# Mutating a nanobody against a cysteine-rich CPXCG protein

The target was a cysteine-rich CPXCG protein from Kushneria, or possibly one domain of it.

Target sequence: MYDQRLMSWQDHCPYCDAMNDIDIDTSQGTHTTWVDCQWCCAPIVVTVTISPFDDTLESVTLGRDDDA

The site lay mostly on strands, taking in the target's Thr32 to Asp36 and Cys41 to Val45, along with Gln28 in a helix and Cys40 and Asp65 in loops. The binder was a 115-residue nanobody, numbered here sequentially rather than by an antibody scheme.

Starting nanobody: EVQLVESGGGLVQAGESLRLSCAASGSISNADFVGWYRQPPGKQREGVAAILSSGRLLYAESVKGRFAISKANAKNTVYLQMNSLRPEDTAVYYCKVYIDRAQYWGQGTQVTVSS

Backbone model:
């Protein structure tokens, strides 16, 4: 059980604007996941961007379903 | 009100496959979200796979490439195909539907993967 690195991230739910605390797993590289909003329960799409060169967190974006 | 009943769980060996079903008592064609979650022993419930209202599929990174979620609206049923199972996939699996700003959960089905 060594490969998980969790960082705390705070941002607003894109549906209800409530502040959410989420845990970001930086050990998996760049990926997309989701969390349920702590207040309105809507599915928040979380896009995590990790630098492939030094494994640092570049960005976390909270979006609605299919923001592109 | 929507009631959800999961089935298809069981005891399997590592590398085997299972398919879970989640039967809904009402229409899920208009659901904003359908998804599968799991609760491993002694841990908090975590998301596994989801179908968003756009039809976009999302997976936990730990199951990507091994699990596949699908939905049959005519049968009001959500499925989870689980391939290449590992002992760490052992958990109670729950389905969830989010409709009209309300969430509904099933009661869960146990999946146990032995080495």
């Amino acid at each position: 059980m060594y490969d998980q690195r969790l960082m705390s991230w705070q941002d607003h739910c894109p549906y209800c604007d409530a502040m959410n605390d989420i845990d970001i797993d930086t050990s998996q590289g760049t990926h997309t996941t989701w969390v349920d909003c702590q207040w309105c329960c809507a599915p928040i799409v979380v896009t995590v961007t990790i630098s492939p060169f030094d494994d640092t967190l570049e960005s976390v974006t909270l979006g609605r379903d299919d923001d592109a | 009100e929507v009631q959800l009943v999961e089935s298809g769980g069981g005891l399997v060996q590592a590398g085997e496959s299972l398919r879970l079903s989640c039967a809904a008592s009402g229409s899920i064609s208009n659901a904003d979200f359908v998804g599968w979650y799991r609760q491993p022993p002694g841990k908090q419930r975590e998301g596994v796979a989801a179908i968003l209202s756009s039809g976009r599929l999302l997976y936990a990174e730990s199951v990507k490439g091994r699990f596949a979620i699908s939905k049959a609206n005519a049968k009001n049923t959500v499925y989870l195909q689980m391939n290449s199972l590992r002992p760490e996939d052992t958990a109670v699996y729950y389905c969830k539907v989010y409709i009209d700003r309300a969430q509904y959960w099933g009661q869960g089905t146990q999946v146990t993967v032995s080495s």

All the structures and binding effects below came from computation, and none was measured.

In the starting model, the nanobody's Phe33, Tyr37, Ala50 and Leu58 gathered around the target's Trp34. Tyr37 and Lys96 engaged the target's Asp36, CDR2 met Asp65, and Tyr98 in CDR3 lay against Cys41 through Pro43. Each mutant was built on the best design so far and compared with it.

## A50S/Q103F

This pair was predicted to diminish binding. The nanobody's Ala50, in CDR2, had rested against the target's Trp34, and Gln103, in CDR3, against Cys41. The mutant gave no reliable pose, so its contacts were unknown. A hydroxyl beside the tryptophan or a bulky ring beside Cys41 could each have been awkward, but the two effects could not be separated. The starting design stayed in place.

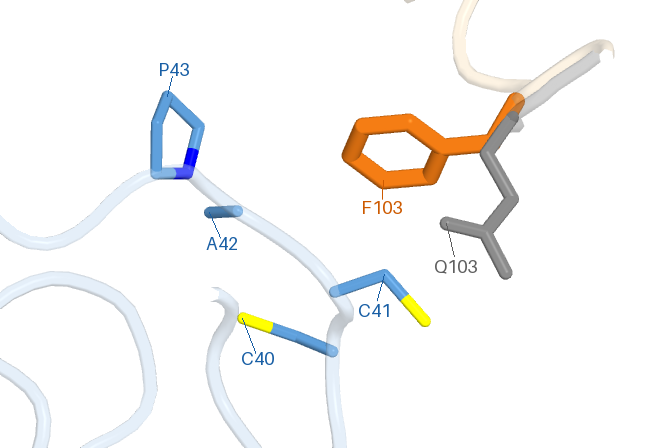
Q103F, with the mutant overlaid on the earlier pose near the target's Cys40 to Pro43, shows the old side chain in gray, the new one in orange and target residues in blue. Each close-up shows one of several predicted models, with close polar atoms joined by dashes; the text goes by what most predictions agree on, which may be fewer bonds.

## S53R/Y59G

Together, these CDR2 mutations were predicted to boost binding greatly. Ser53 had made both a side-chain and a backbone hydrogen bond to the target's Asp65, and Arg53 kept only the backbone one. Tyr59 had grazed the target's Thr32, while Gly59 grazed Thr32 and Trp34.

Those contacts did not explain so large a gain. Added positive charge might have suited this acidic target, or glycine might have let the backbone settle differently, but neither mutation was tested alone. Both were carried forward in the new best design.

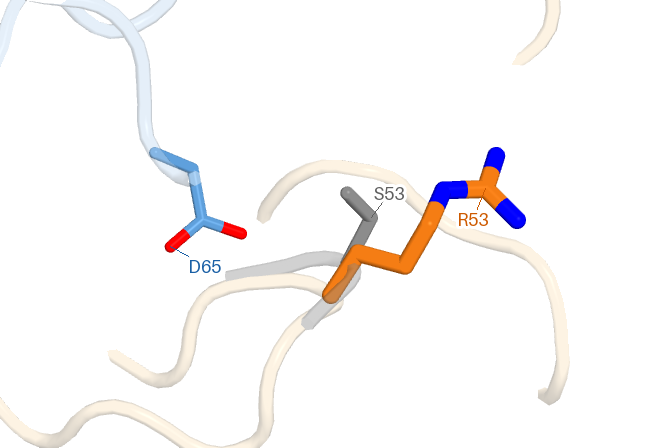
S53R is shown with the target's Asp65.

## L52F

Phenylalanine at this CDR2 position was predicted to boost binding. Leu52 had contacted the target's Pro43 and Asp65, and Phe52 extended that footprint to Trp34 and Val45. The broad ring probably filled the space between these nonpolar side chains better than leucine had.

Its neighbors adjusted too. The nanobody's Arg56 gained contact with Val45 and a salt bridge to Asp65, and Leu58 reached Thr33. Two hydrogen bonds disappeared, from the Arg53 backbone to Asp65 and from Tyr98 to the Cys40 backbone. The trade was favorable overall, and S53R/Y59G/L52F became the best design so far.

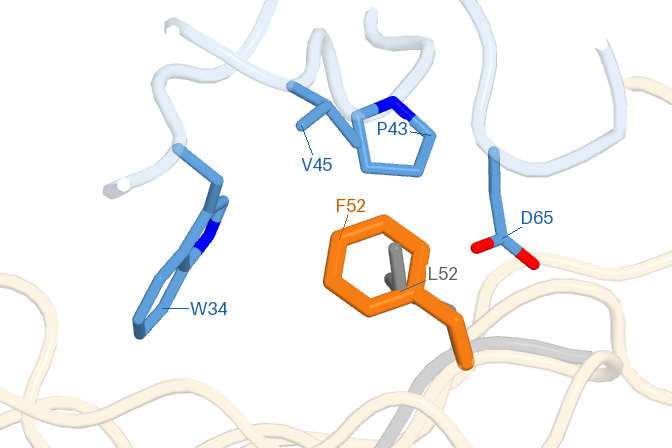
L52F is shown among the target's Trp34, Pro43, Val45 and Asp65.

## F52I/Y98N

Predicted binding was sharply diminished by this combination. Phe52 had spanned the target's Trp34, Pro43, Val45 and Asp65, and Tyr98 had covered Cys41, Ala42 and Pro43. No dependable pose emerged for the mutant. Replacing both rings with smaller side chains plausibly removed too much packing surface, though each mutation's share was unknown. Neither was kept.

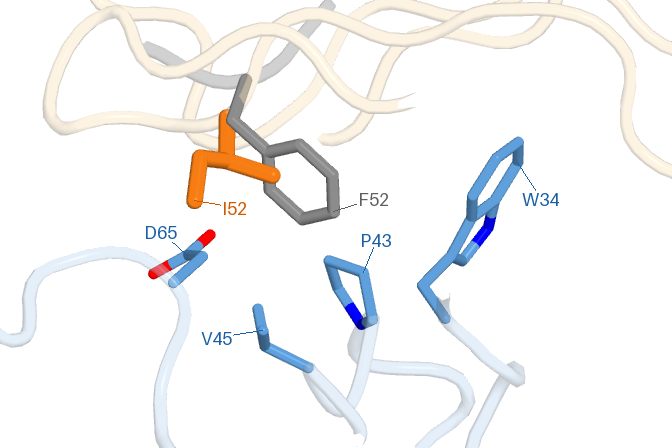
F52I is shown with the target's Trp34, Pro43, Val45 and Asp65.

## F33I

This CDR1 mutation was predicted to diminish binding. Ile33 still touched the target's Trp34 and Pro43, as Phe33 had, although the nanobody's Arg56 lost its contact with Val45. A flat ring probably fitted against tryptophan and proline better than a branched aliphatic chain did, even with the same partners. Phe33 stayed.

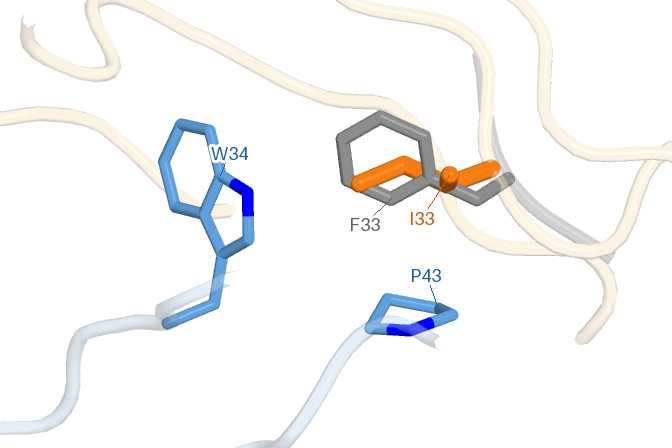
F33I is shown beside the target's Trp34 and Pro43.

## R56S

Serine at position 56 in CDR2 also diminished predicted binding. Arg56 had done two jobs, lying against the target's Val45 and forming a salt bridge with Asp65. Short and uncharged, Ser56 only brushed Asp65. Losing both reach and charge was the likely cause, and arginine was retained.

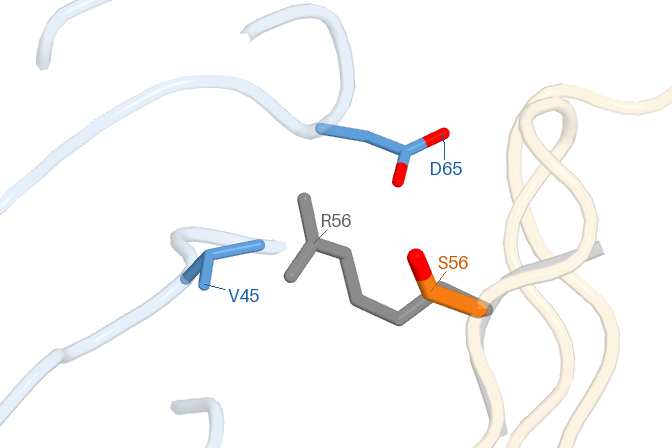
R56S is shown with the target's Val45 and Asp65.

## L58G

Removing this CDR2 side chain was predicted to diminish binding severely. Leu58 had lain across the target's Thr32, Thr33 and Trp34, whereas Gly58 made only a glancing contact with Trp34. The strand lost a nonpolar cover, and the extra flexibility of glycine may have added to the cost. The mutation was dropped.

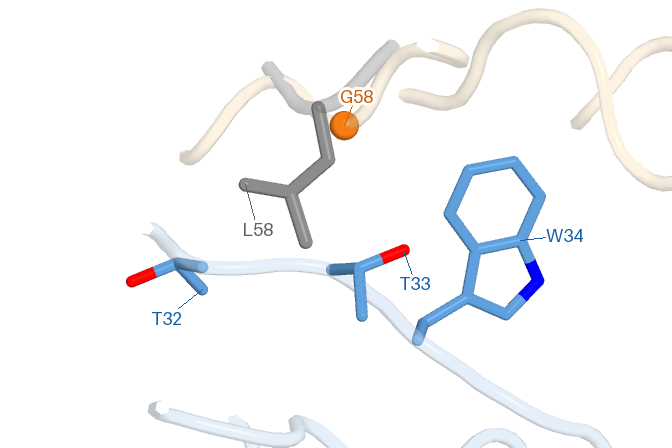
L58G is shown next to the target's Thr32, Thr33 and Trp34.

## A50I

The prediction for A50I was greatly diminished binding. Ala50 had touched only the target's Trp34, and Ile50 reached Pro43 as well. Elsewhere, the nanobody's Phe33 picked up Ala42, Leu58 picked up Val45, and Tyr98 regained its hydrogen bond to the Cys40 backbone.

However, Phe33 and Phe52 both lost contact with Trp34, and Ser54 lost its backbone hydrogen bond to Asp65. The larger side chain seemed to act as a wedge, pushing both rings off the tryptophan. The new contacts did not compensate, so Ala50 stayed.

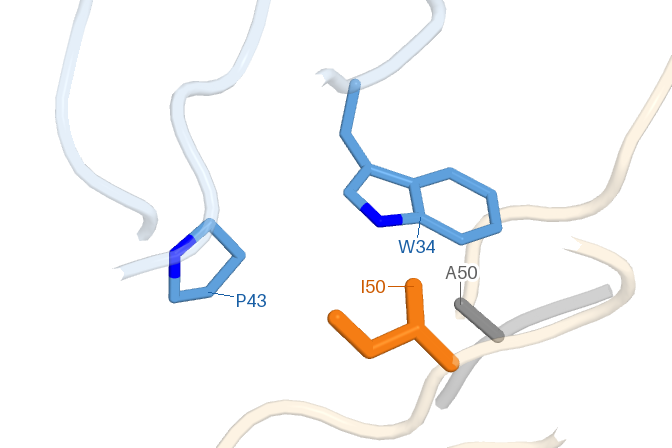
A50I is shown with the target's Trp34 and Pro43.

## S54R/K96R

These two arginines were predicted to diminish binding. In CDR2, Ser54 had hydrogen-bonded to the target's Asp65 through both backbone and side chain, while Arg54 rested against Asp66 instead. In CDR3, Arg96 preserved Lys96's salt bridge to Asp36 and hydrogen bond to the Cys41 backbone, and added packing against Asp36.

The lost Asp65 bonds looked like the more probable cause, but the pair left that unproven. Extra positive charge was evidently no guarantee of improvement, and neither mutation was kept.

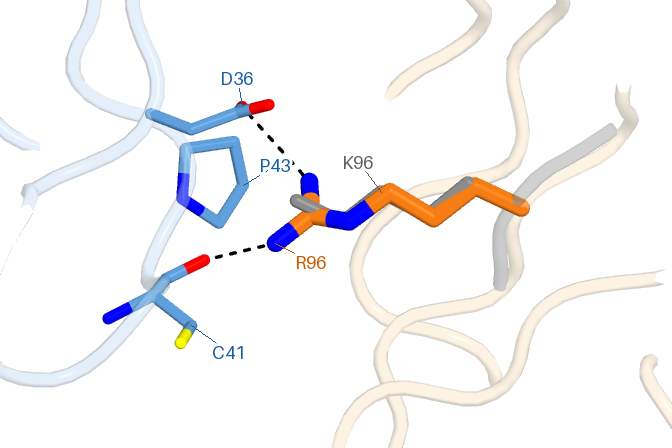
K96R is shown near the target's Asp36, Cys41 and Pro43.

## L58M

With methionine at position 58, binding was predicted to diminish. Met58 kept leucine's contacts with the target's Thr32, Thr33 and Trp34 and also reached Val45, while the nanobody's Arg56 lost its own contact there. The longer, more flexible chain may simply have displaced a useful neighbor. Alongside the glycine result, this suggested that leucine's size and shape suited the spot, and it was retained.

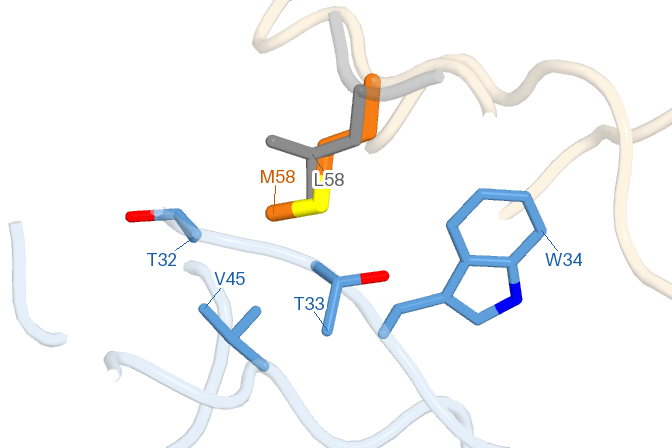
L58M is shown with the target's Thr32, Thr33, Trp34 and Val45.

## F52G

This single mutation was predicted to diminish binding drastically. It removed the ring that had contacted the target's Trp34, Pro43, Val45 and Asp65, and the mutant could not be placed on the target with confidence. Glycine presumably left a gap in the interface and may also have loosened CDR2. Phe52 remained.

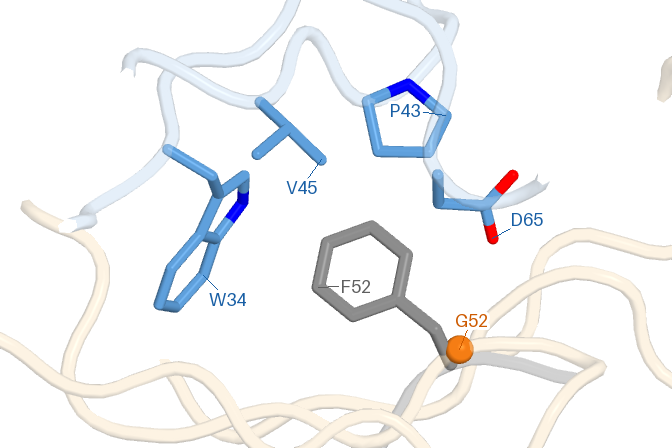
F52G is shown with the target's Trp34, Pro43, Val45 and Asp65.

## F52M/R56K

Although chemically conservative, this pair diminished predicted binding. Met52 held on to the target's Pro43 and Asp65 but lacked phenylalanine's contacts with Trp34 and Val45. Lys56 only skimmed Val45 and Asp65, without arginine's salt bridge. The nanobody's Arg53 recovered its backbone hydrogen bond to Asp65, but that was not enough.

Preserving nonpolar character and charge apparently did not preserve the fit, though either mutation could have driven the loss. Both were discarded.

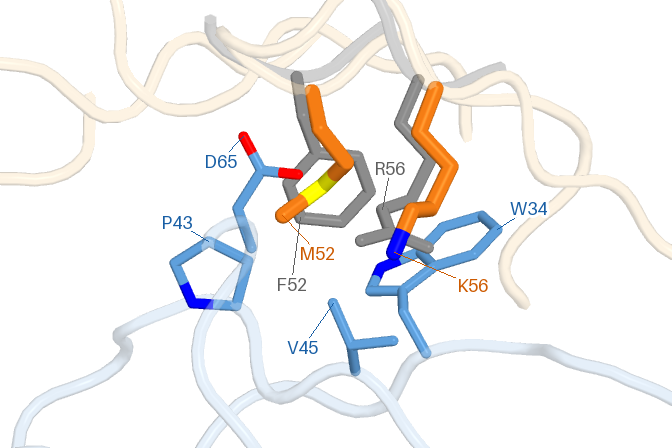
F52M and R56K are shown with the target's Trp34, Pro43, Val45 and Asp65.

## S54R/Y98E

A large drop in binding was predicted for this mutant. Arg54 had no consistent target contact in place of serine's bonds to Asp65, and Glu98 hardly met the Cys41 to Pro43 stretch that tyrosine had covered. The nanobody's Arg56 also lost both Val45 and its salt bridge. In return, Leu58 reached Val45 and Gln103 hydrogen-bonded to the Cys41 backbone.

S54R had done less damage when paired with K96R, which hinted that a carboxylate was poorly suited to this largely nonpolar stretch. The differing partners kept that tentative. Neither mutation was carried forward.

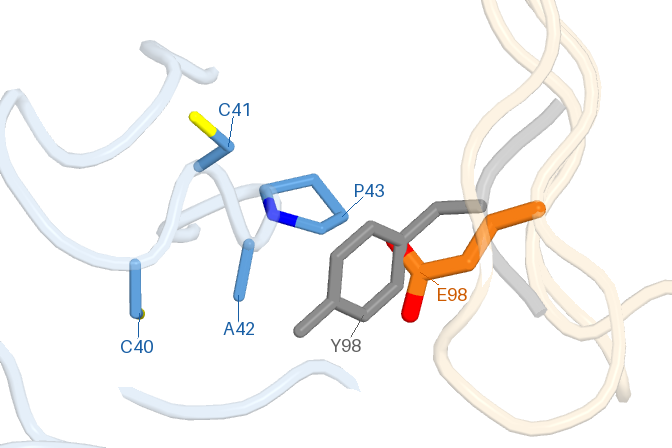
Y98E is shown beside the target's Cys40, Cys41, Ala42 and Pro43.

## R53K

Swapping arginine for lysine here left predicted binding essentially unchanged. By this stage Arg53 only grazed the target's Asp65, and Lys53 did the same. The position seemed not to need arginine specifically, but since both residues were positive, the value of the charge remained open. Arg53 was kept.

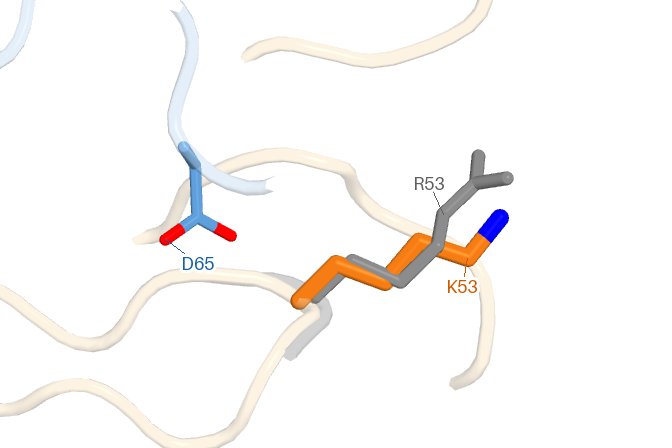
R53K is shown with the target's Asp65.

## L58Q/Y98E

These mutations were predicted to diminish binding heavily. Leu58 had covered the target's Thr32 to Trp34, and Tyr98 had covered Cys41 to Pro43. With an amide at one position and a carboxylate at the other, no convincing pose was found. Making two packing residues more polar at once was a plausible cause, but their contributions could not be told apart. The pair was set aside.

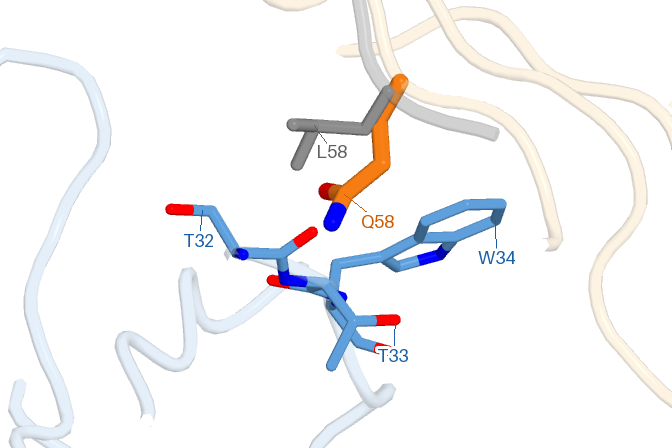
L58Q, with the mutant overlaid on the earlier pose, is shown near the target's Thr32, Thr33 and Trp34.

## F52Y/S54Q

Binding was predicted to diminish greatly with this CDR2 pair. Tyr52 formed a hydrogen bond to the target's Pro43 backbone and still packed against Pro43, Val45 and Asp65, but it lost Trp34. Gln54 made only faint contact with Asp65 and Asp66, without serine's hydrogen bonds.

The added hydroxyl may have shifted the ring, and glutamine may have been too long for the close approach to Asp65. Neither explanation was isolated, and neither mutation was kept.

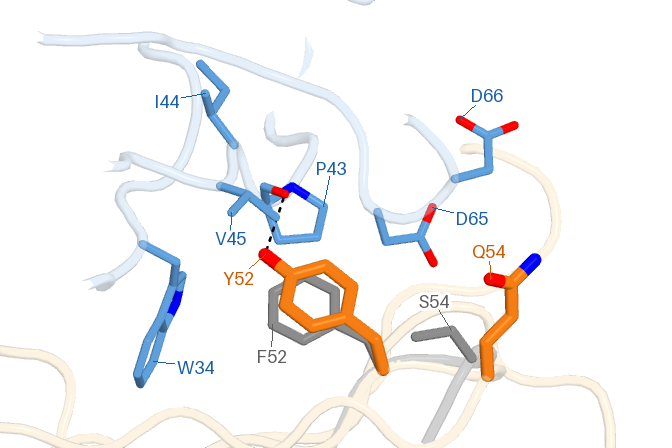
F52Y and S54Q are shown with the target's Trp34, Pro43, Ile44, Val45, Asp65 and Asp66.

## The final design

The best design overall was L52F/S53R/Y59G. It was predicted to bind far better than the starting nanobody, with moderate confidence in the modelled interface.

Final nanobody: EVQLVESGGGLVQAGESLRLSCAASGSISNADFVGWYRQPPGKQREGVAAIFRSGRLLGAESVKGRFAISKANAKNTVYLQMNSLRPEDTAVYYCKVYIDRAQYWGQGTQVTVSS

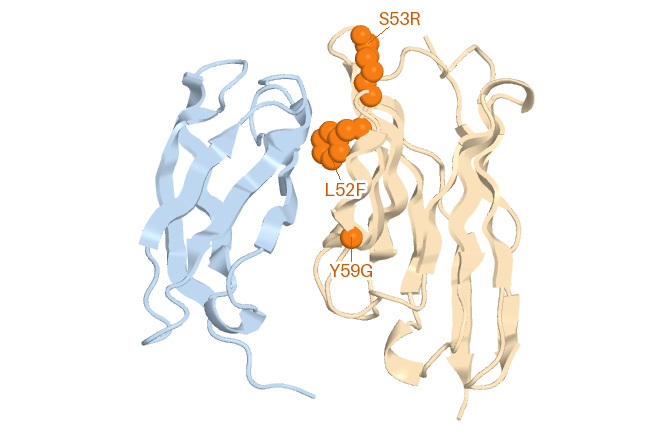
The whole final complex is shown with the target in pale blue, the nanobody in pale orange and the side chains that differ from the start as orange spheres.

## What this target wanted from a binder

The predictions favored close nonpolar packing on the target's Trp34, Pro43 and Val45. On the nanobody, that meant phenylalanine at 33 and 52, leucine at 58 and a small alanine at 50 that left room for the rings. Tyr98 appeared to suit Cys41 through Pro43, although it was only ever replaced in pairs.

Around that core, the models favored polar partners for the target's aspartates. Asp65 took a salt bridge from Arg56 and hydrogen bonds from Ser54, the latter also tested only in pairs. Asp36 was met by Lys96 and by the framework's Tyr37, which was never varied. S53R/Y59G was favored as a unit, with lysine equally acceptable at 53.

The predictions argued against bulk at 50, glycine at 52 or 58, and a short, neutral residue at 56. More tentatively, they disfavored long side chains at 54 and small polar or acidic ones at 98. An extra contact was a poor bargain whenever it came with a neighbor losing its hold on Trp34 or Asp65.